Target, a Roadblock/LAMTOR2 domain-containing protein from an Acidobacteriota bacterium: MISGDKSVFDQILNSIKEKDLGFDNILIVDSDGIIIEKLDTHESDDTIAAECAGLFKETNRLSDEVALGETAFVQIQFSDKNLLISHVGKGYLMIGVQGDDRQLARSKFWLKVKSIQSLCIIES

Starting binder, a 91-residue minibinder: SKKKRKKKSKKAKKEIVKAFKKIEKKIKKLIKEGKDSKEKIEELLKELDKALDKADKFLPDDNNEGNINILVSKVAKAFKLLKKAIKKALN

The two are predicted to dock like this:
Amino acid sequence: MISGDKSVFDQILNSIKEKDLGFDNILIVDSDGIIIEKLDTHESDDTIAAECAGLFKETNRLSDEVALGETAFVQIQFSDKNLLISHVGKGYLMIGVQGDDRQLARSKFWLKVKSIQSLCIIES
Amino acid sequence: SKKKRKKKSKKAKKEIVKAFKKIEKKIKKLIKEGKDSKEKIEELLKELDKALDKADKFLPDDNNEGNINILVSKVAKAFKLLKKAIKKALN
Repeated sequence: MISGDKSVFDQILNSIKEKDLGFDNILIVDSDGIIIEKLDTHESDDTIAAECAGLFKETNRLSDEVALGETAFVQIQFSDKNLLISHVGKGYLMIGVQGDDRQLARSKFWLKVKSIQSLCIIES
Repeated sequence: SKKKRKKKSKKAKKEIVKAFKKIEKKIKKLIKEGKDSKEKIEELLKELDKALDKADKFLPDDNNEGNINILVSKVAKAFKLLKKAIKKALN
């Protein structure tokens, strides 16, 4: 983790919070599933971070076997919530627990946009 | 009516895509000029924010993955070009 990256992610999360997108939480994690920043604090944060990092690695393993390219985004629809995983780059992921189906399209759009924006800032 | 809503949604999408394409053209022109362009970059960032707001207002009306992906693609291109413009302005 680079300390300047944490500041970028903090600013990004604040901008998302202002949009009222129906996220229960957003976690930004590194490739090992360690939480860099989060929108809020929940008891399950560490478990979600670790499991999502593992799931993301498994999707890339599948893609490597069948030549689908790099995983950009994962959505898992559960009965009550949607779990969204957006690839930032440089080993980072943005993980959203989305609890409001009415906001799902906006949530996916902004998670992807903010992943692009944060990477652009980090690499500059 | 359903037909009227679909026509309005399609028009709104076209206007948003046009806004991003206009921003892309302005950024490409800025890169070509190669001069100190801090104020023009800031103006383009404001235009990008306005286009993002339009996309945000458009999306709640349906859960169309194709529309999300098209808009995200335009945003990605705009940021790639802005990064290039900023890098050139610092040189």

The binder sits mainly against a helical stretch of the target. Target F109, W110, V113, I116 and C120 offer greasy and aromatic surface, while target R106, K108 and K112 add positive charge and target E123 a negative one. The starting binder meets this surface with helix 2, helix 3 and the loop between them. On helix 2, binder L52, A55 and L59 cover target F109, and binder D56 pairs with target R106 and W110. In the loop, binder E65 forms salt bridges with target K108 and K112. On helix 3, binder I68, L71, V72, V75, A76 and F79 continue the greasy contact from target F109 to C120, and binder K83 pairs with target E123.

All structures and binding effects here are computed by a model, not measured in a laboratory. Each round starts from the current lead, and a variant replaces that lead only if it is predicted to bind better.

## Round 1: L59R + D62N + F79I

The three mutations together are predicted to be severely damaging, and the starting binder remains the current lead. In that lead, binder L59 (helix 2) rests on target R106 and F109, binder F79 (helix 3) covers target I116, Q117 and C120, and binder D62 (loop) has no steady contact. The variant's placement on the target is too uncertain for new contacts to be read. One likely factor is that L59R puts a positive charge where target R106 is already positive, but the round cannot separate the three mutations.

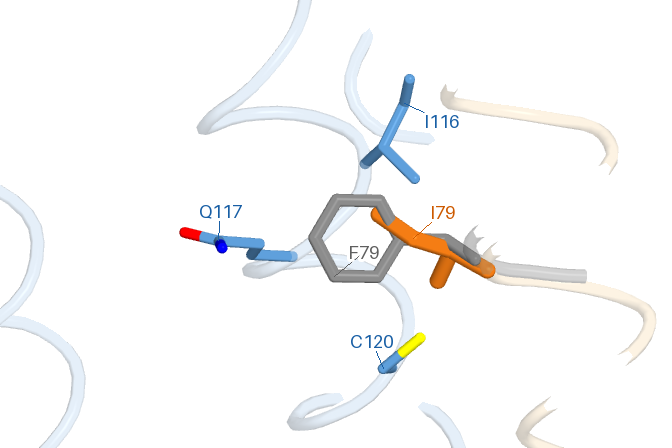
Close-up of F79I near target I116, Q117 and C120, with the old side chain in gray, the new one in orange and target residues in blue. Only one of the repeated predictions is pictured each time, with dashes for its possible hydrogen bonds; the discussion ignores those that don't recur across predictions.

## Round 2: V72P

Computed binding goes down sharply with this single mutation, so the current lead is unchanged. Binder V72 lies on helix 3 and packs against target F109 and K112. P72 keeps neither contact, and the binder adopts a different pose. Proline fits poorly within a helix, which probably explains the loss better than any change in greasiness does.

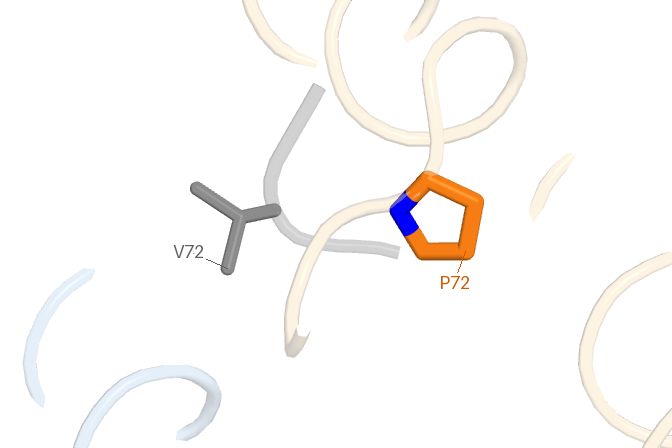
Close-up of V72P, with the old binder laid onto the new pose and no target residue close enough to be drawn.

## Round 3: E42K

This mutation is predicted to be tolerated, with computed binding about the same, and the current lead stays in place. Binder residue 42 is on helix 2 and has no steady target contact as either glutamate or lysine. Even a full reversal of charge seems to matter little at a position that does not touch the target.

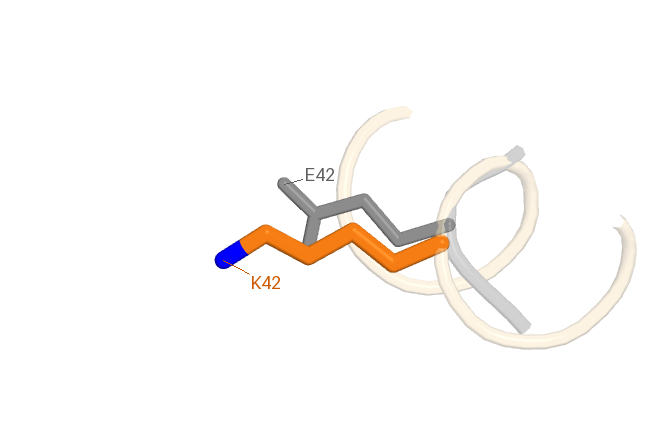
Close-up of E42K, where no target residue is close enough to be drawn.

## Round 4: D56I + L59F + E65N

The trio is predicted to bind more weakly, and the current lead holds. Binder D56 (helix 2) gives up its salt bridge with target R106 and its hydrogen bond to target W110; I56 packs on target F109 instead. F59 (helix 2) loses the contacts L59 had with target R106 and F109. In the loop, N65 keeps only a hydrogen bond to target K108, where E65 had salt bridges with target K108 and K112. The pose shifts, and binder D49 gains salt bridges with target K19 and K114. Removing two acids that face positive target residues is a plausible cause, though the mutations are not tested apart.

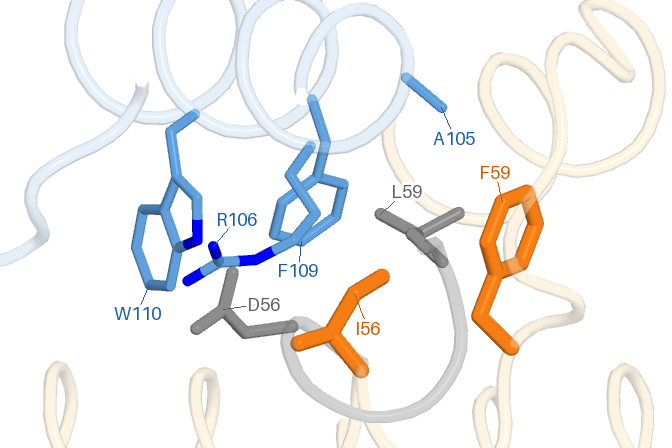
Close-up of D56I and L59F near target A105, R106, F109 and W110.

## Round 5: N69Q + V75W + A76W

This combination is computed to be highly unfavorable, leaving the current lead as it was. All three positions are on helix 3: binder N69 hydrogen-bonds to target K112, V75 packs on target V113, and A76 packs on target I116. No reliable pose emerges for the variant, so the fate of these contacts is unknown. Two bulky tryptophans side by side may simply be too large for the space, but the glutamine cannot be cleared of blame.

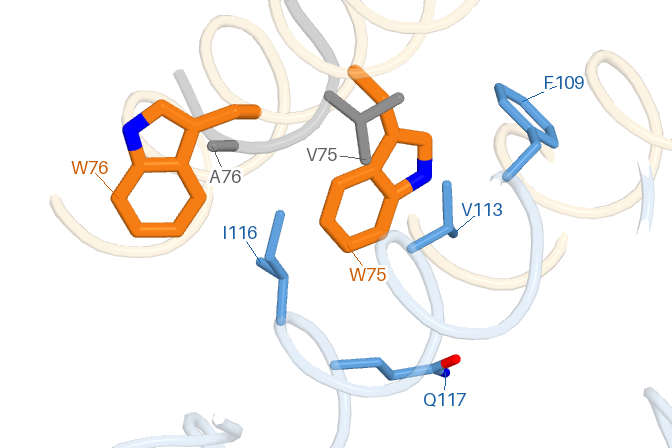
Close-up of V75W and A76W near target F109, V113, I116 and Q117.

## Round 6: I68K + N69Q + F79S

Predicted binding is far worse with these helix 3 mutations, and the current lead does not change. Before them, binder I68 packs on target A105 and F109, N69 hydrogen-bonds to target K112, and F79 covers target I116, Q117 and C120. Again the model cannot place the variant with confidence. I68K brings positive charge towards a lysine-rich area and F79S swaps a large aromatic for a small polar group, so either could contribute.

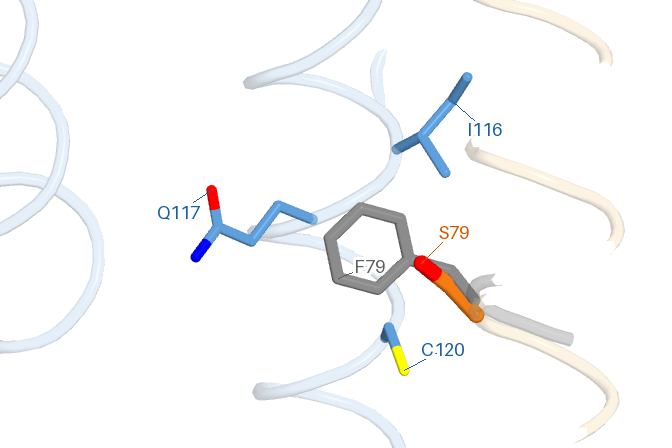
Close-up of F79S near target I116, Q117 and C120, with the variant laid onto the earlier design's pose.

## Round 7: I68F + V75P + K83R

Together these mutations are predicted to be strongly damaging, so the current lead is retained. The three helix 3 positions still touch the target: F68 packs on target K108 and F109, P75 on target V113, and R83 keeps the salt bridge with target E123 and the packing on C120. The losses lie elsewhere. The pose shifts, binder A55 leaves target F109, and binder E65 loses both lysine salt bridges. A proline within helix 3 is a reasonable suspect, while K83R at least preserves the charge pairing.

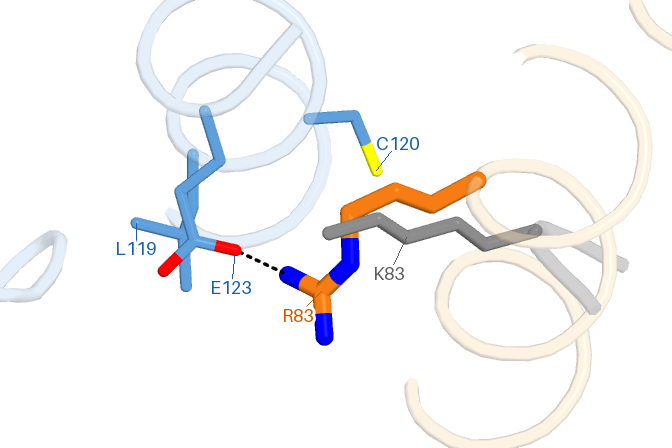
Close-up of K83R near target L119, C120 and E123.

## Round 8: E65F + A76V + K83P

The variant is predicted to bind much more weakly, and the current lead stands. F65 (loop) has no steady contact, so the salt bridges from binder E65 to target K108 and K112 are gone. On helix 3, V76 still packs on target I116, but P83 loses the salt bridge with target E123 and retains only a marginal contact there. Binder P60, I68 and N69 also lose target contacts as the pose shifts. The loss of charged partners at both 65 and 83 fits the result, without showing which matters more.

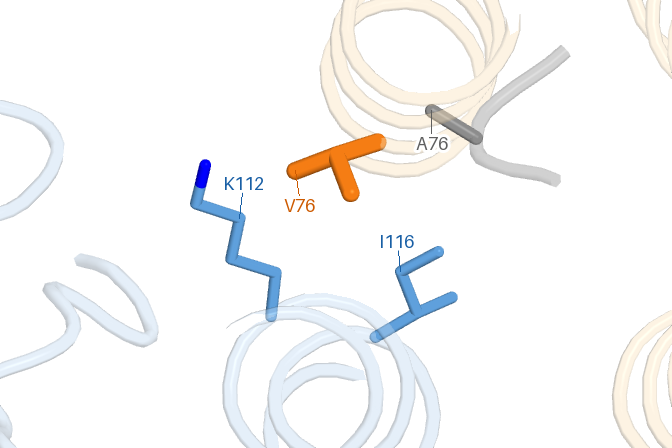
Close-up of A76V near target K112 and I116.

## Round 9: L52F + L71Y + F79M

Computed binding drops by a large margin, and the current lead is kept. Binder L52 (helix 2) packs on target F109, W110 and V113; binder L71 (helix 3) also meets target F109; binder F79 (helix 3) covers target I116, Q117 and C120. The variant has no dependable pose. All three replacements remain largely greasy, so the failure may reflect size and shape rather than polarity, but the contacts cannot settle it.

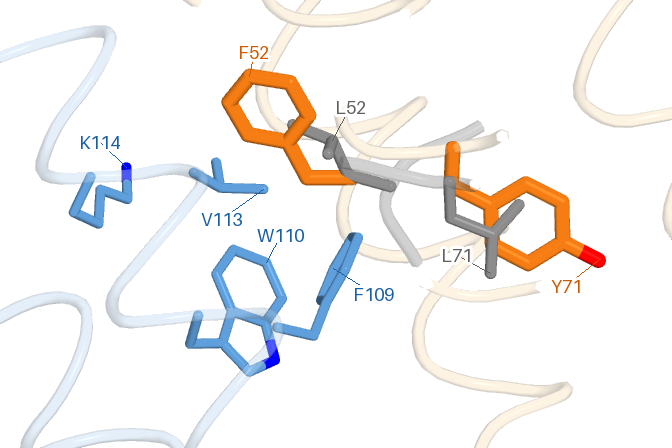
Close-up of L52F and L71Y near target F109, W110, V113 and K114.

## Round 10: P60A + N64S + I68E

This trio is predicted to be advantageous and becomes the current lead. A60 (helix 2) still packs on target R106, and S64 (loop) comes only marginally close to target A105. On helix 3, E68 keeps the contacts I68 had with target A105 and F109, reaches target K108 and K112, and adds a salt bridge with K112. Binder N63 gains side-chain hydrogen bonds to the backbone of target D101 and A105. In exchange, binder E65 loses its salt bridge with target K112, and A76 its packing on I116. A negative charge among lysines offers a sensible explanation, but the credit belongs to the set.

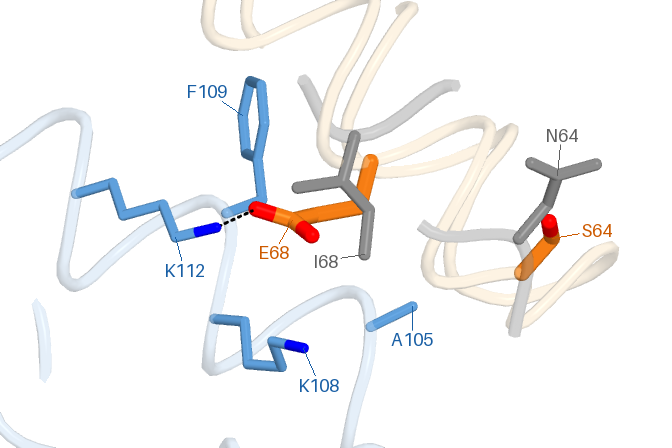
Close-up of I68E and N64S near target A105, K108, F109 and K112.

## Round 11: A55L

Alone, this mutation is computed to be highly unfavorable, and the current lead from round 10 remains. Binder residue 55 (helix 2) packs on target F109 as alanine and as leucine. With L55, however, binder L52 loses target F109, N63 loses its packing on target R102, and E65 loses its packing on K108. The larger side chain probably crowds its surroundings, and a new salt bridge from binder E68 to target K108 does not make up for it.

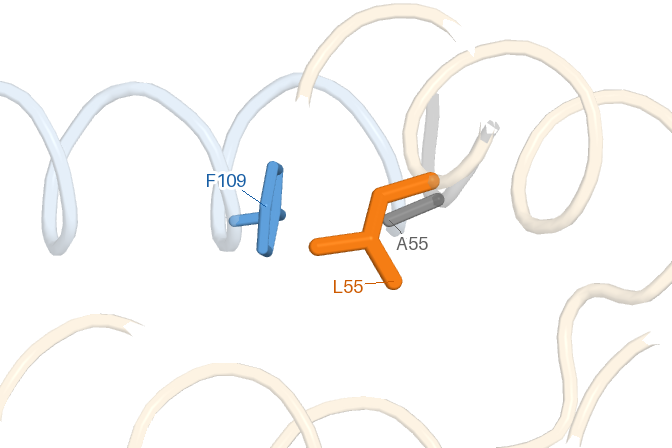
Close-up of A55L near target F109.

## Round 12: A60E

Here the prediction is essentially neutral, so the current lead is not replaced. Binder residue 60, on helix 2, packs on target R106 with either side chain. Glutamate could in principle pair with that arginine, but no salt bridge is modelled, which may be why computed binding does not rise. The only gain is packing between binder E65 and target L104.

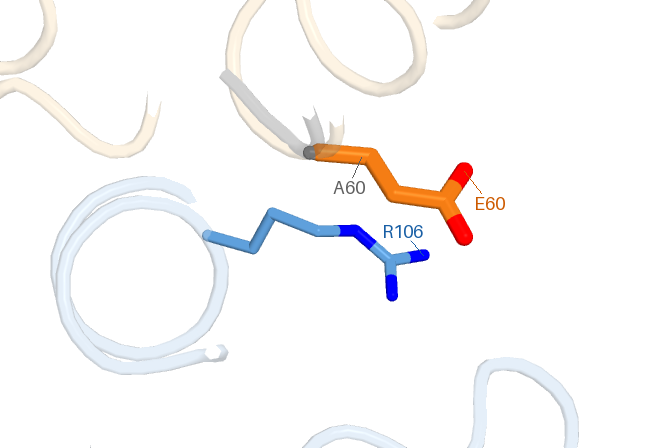
Close-up of A60E near target R106.

## Round 13: E65D

This mutation is predicted to bind more tightly and is carried forward as the current lead. D65 (loop) keeps the salt bridge with target K108, though not the packing on it. Binder E68 gains a salt bridge with the same lysine, and binder N63 gains a hydrogen bond to the backbone of target L104. Binder L52 loses target V113, and E68 loses A105. The shorter acid preserves the useful charge and perhaps suits the neighboring contacts better.

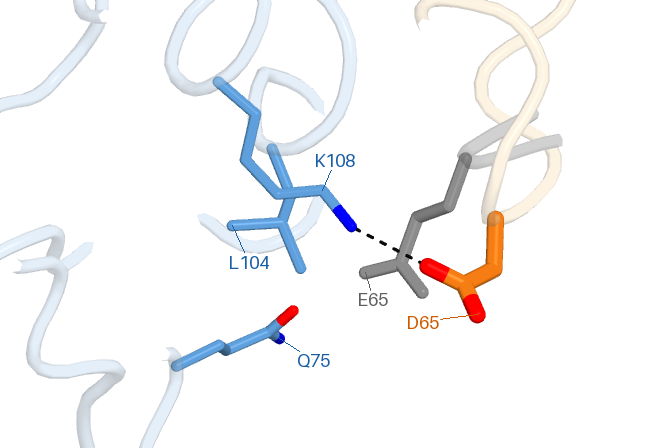
Close-up of E65D near target Q75, L104 and K108.

## Round 14: D56Y + L59V + A76K

Taken together, these mutations are predicted to be severely damaging, and the current lead is unaltered. Y56 (helix 2) packs on target R106 and F109 but lacks the salt bridge with R106 and the hydrogen bond to W110 that D56 makes. V59 (helix 2) loses target A105, R106 and F109, while K76 (helix 3) packs on target I116. The pose shifts, and binder L52, A55 and A60 each lose a contact. New salt bridges from binder D49 and D53 do not rescue the prediction. Losing the acid at 56 and the bulk of leucine at 59 may both contribute.

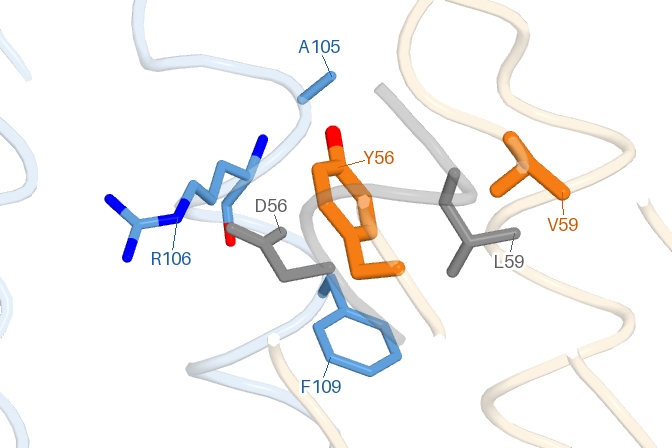
Close-up of D56Y and L59V near target A105, R106 and F109, with the old binder laid onto the new pose.

## Round 15: L52W + A60E + N63R

The model predicts far weaker binding for this set, and the current lead persists. W52 (helix 2) packs on target W110 and V113 but not F109. E60 (helix 2) still touches target R106, as in round 12. In the loop, R63 loses every hydrogen bond N63 made and brings positive charge close to target R102, a likely source of repulsion. Binder D65 also loses its salt bridge with target K108. A60E is neutral alone in the earlier lead, so suspicion falls more on the other two.

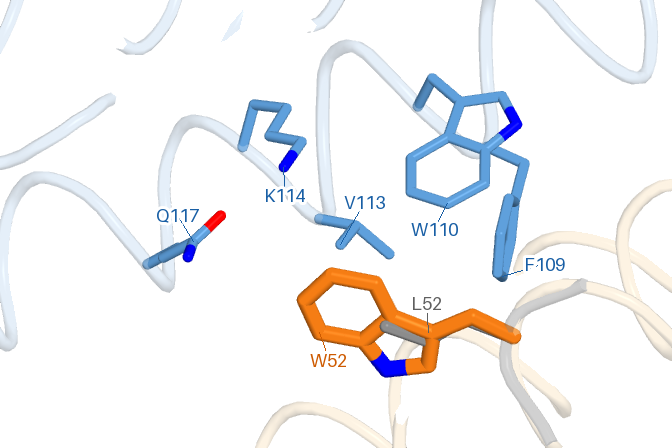
Close-up of L52W near target F109, W110, V113, K114 and Q117.

## Round 16: N63L

On its own, this loop mutation is predicted to bind worse, and the current lead is not displaced. The side chain of binder N63 hydrogen-bonds to the backbone of target D101, L104 and A105, and also packs on R102. L63 has no steady contact. A leucine side chain cannot form hydrogen bonds, which fits the loss; a new hydrogen bond from binder N69 to target K112 is not enough to offset it.

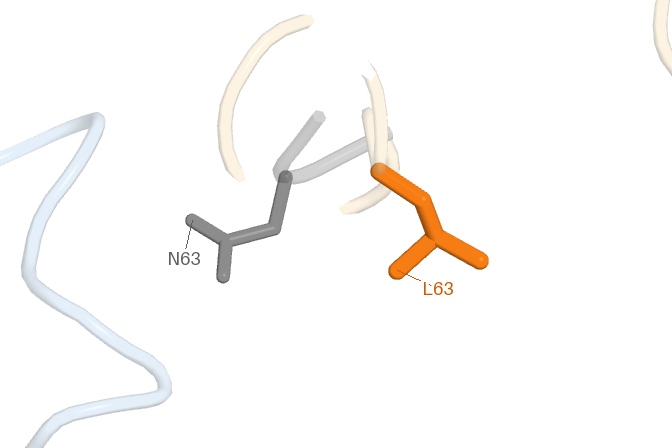
Close-up of N63L, with the old binder laid onto the new pose and no target residue close enough to be drawn.

## Round 17: V75L

Computed binding goes down with this mutation, so the current lead stays. Binder V75 (helix 3) packs on target F109 and V113, whereas L75 keeps only V113. Binder N63 loses its hydrogen bond to the backbone of target L104, and F79 loses its packing on C120. Leucine is just as greasy as valine, so its extra size is the likelier problem.

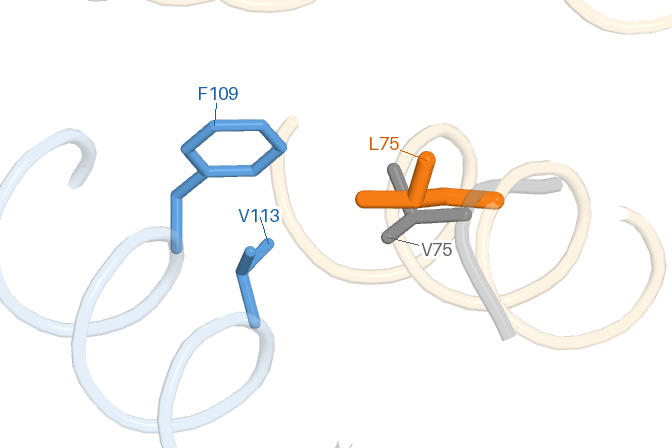
Close-up of V75L near target F109 and V113.

## The final lead

The best design is the round 13 binder, which carries P60A + N64S + I68E + E65D and is predicted to bind far better than the starting binder: SKKKRKKKSKKAKKEIVKAFKKIEKKIKKLIKEGKDSKEKIEELLKELDKALDKADKFLADDNSDGNENILVSKVAKAFKLLKKAIKKALN

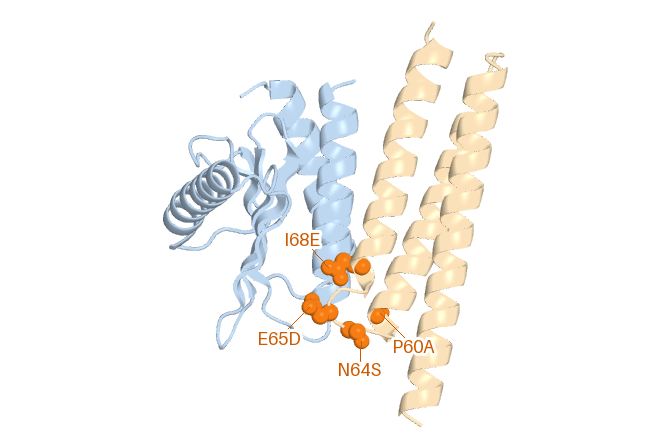
The whole final complex, with the target in pale blue, the binder in pale orange and the side chains that differ from the start as orange spheres.

## What this target wants from a binder

The predictions favor a greasy core around target F109, W110 and V113, flanked by well-placed acids. Binder L52, A55, L59, L71, V72 and V75 supply that core, and size matters within it: leucine is unfavorable at both 55 and 75 when tested alone. Proline at 72 is clearly damaging by itself, so helix 3 is best kept free of it. Further along, an aromatic F79 covers target I116, Q117 and C120; isoleucine, serine and methionine there appear only in failed combinations, so the preference is suggestive.

Around target R106, K108 and K112, negative charge is favored. Aspartate at 65 improves on glutamate in a direct test. Glutamate at 68 belongs to an improving set, and D56 is lost only in sets that get worse, so those two lessons are less certain. At 63, asparagine suits the exposed backbone of the target loop, and leucine alone is worse. Position 60 accepts alanine or glutamate. A positive residue at 83 can pair with target E123, although K83R is never tested alone.

What to avoid, on these predictions, is extra bulk in the tight core, proline within helix 3, and the loss of polar or acidic partners beside the target's loop and its positive residues.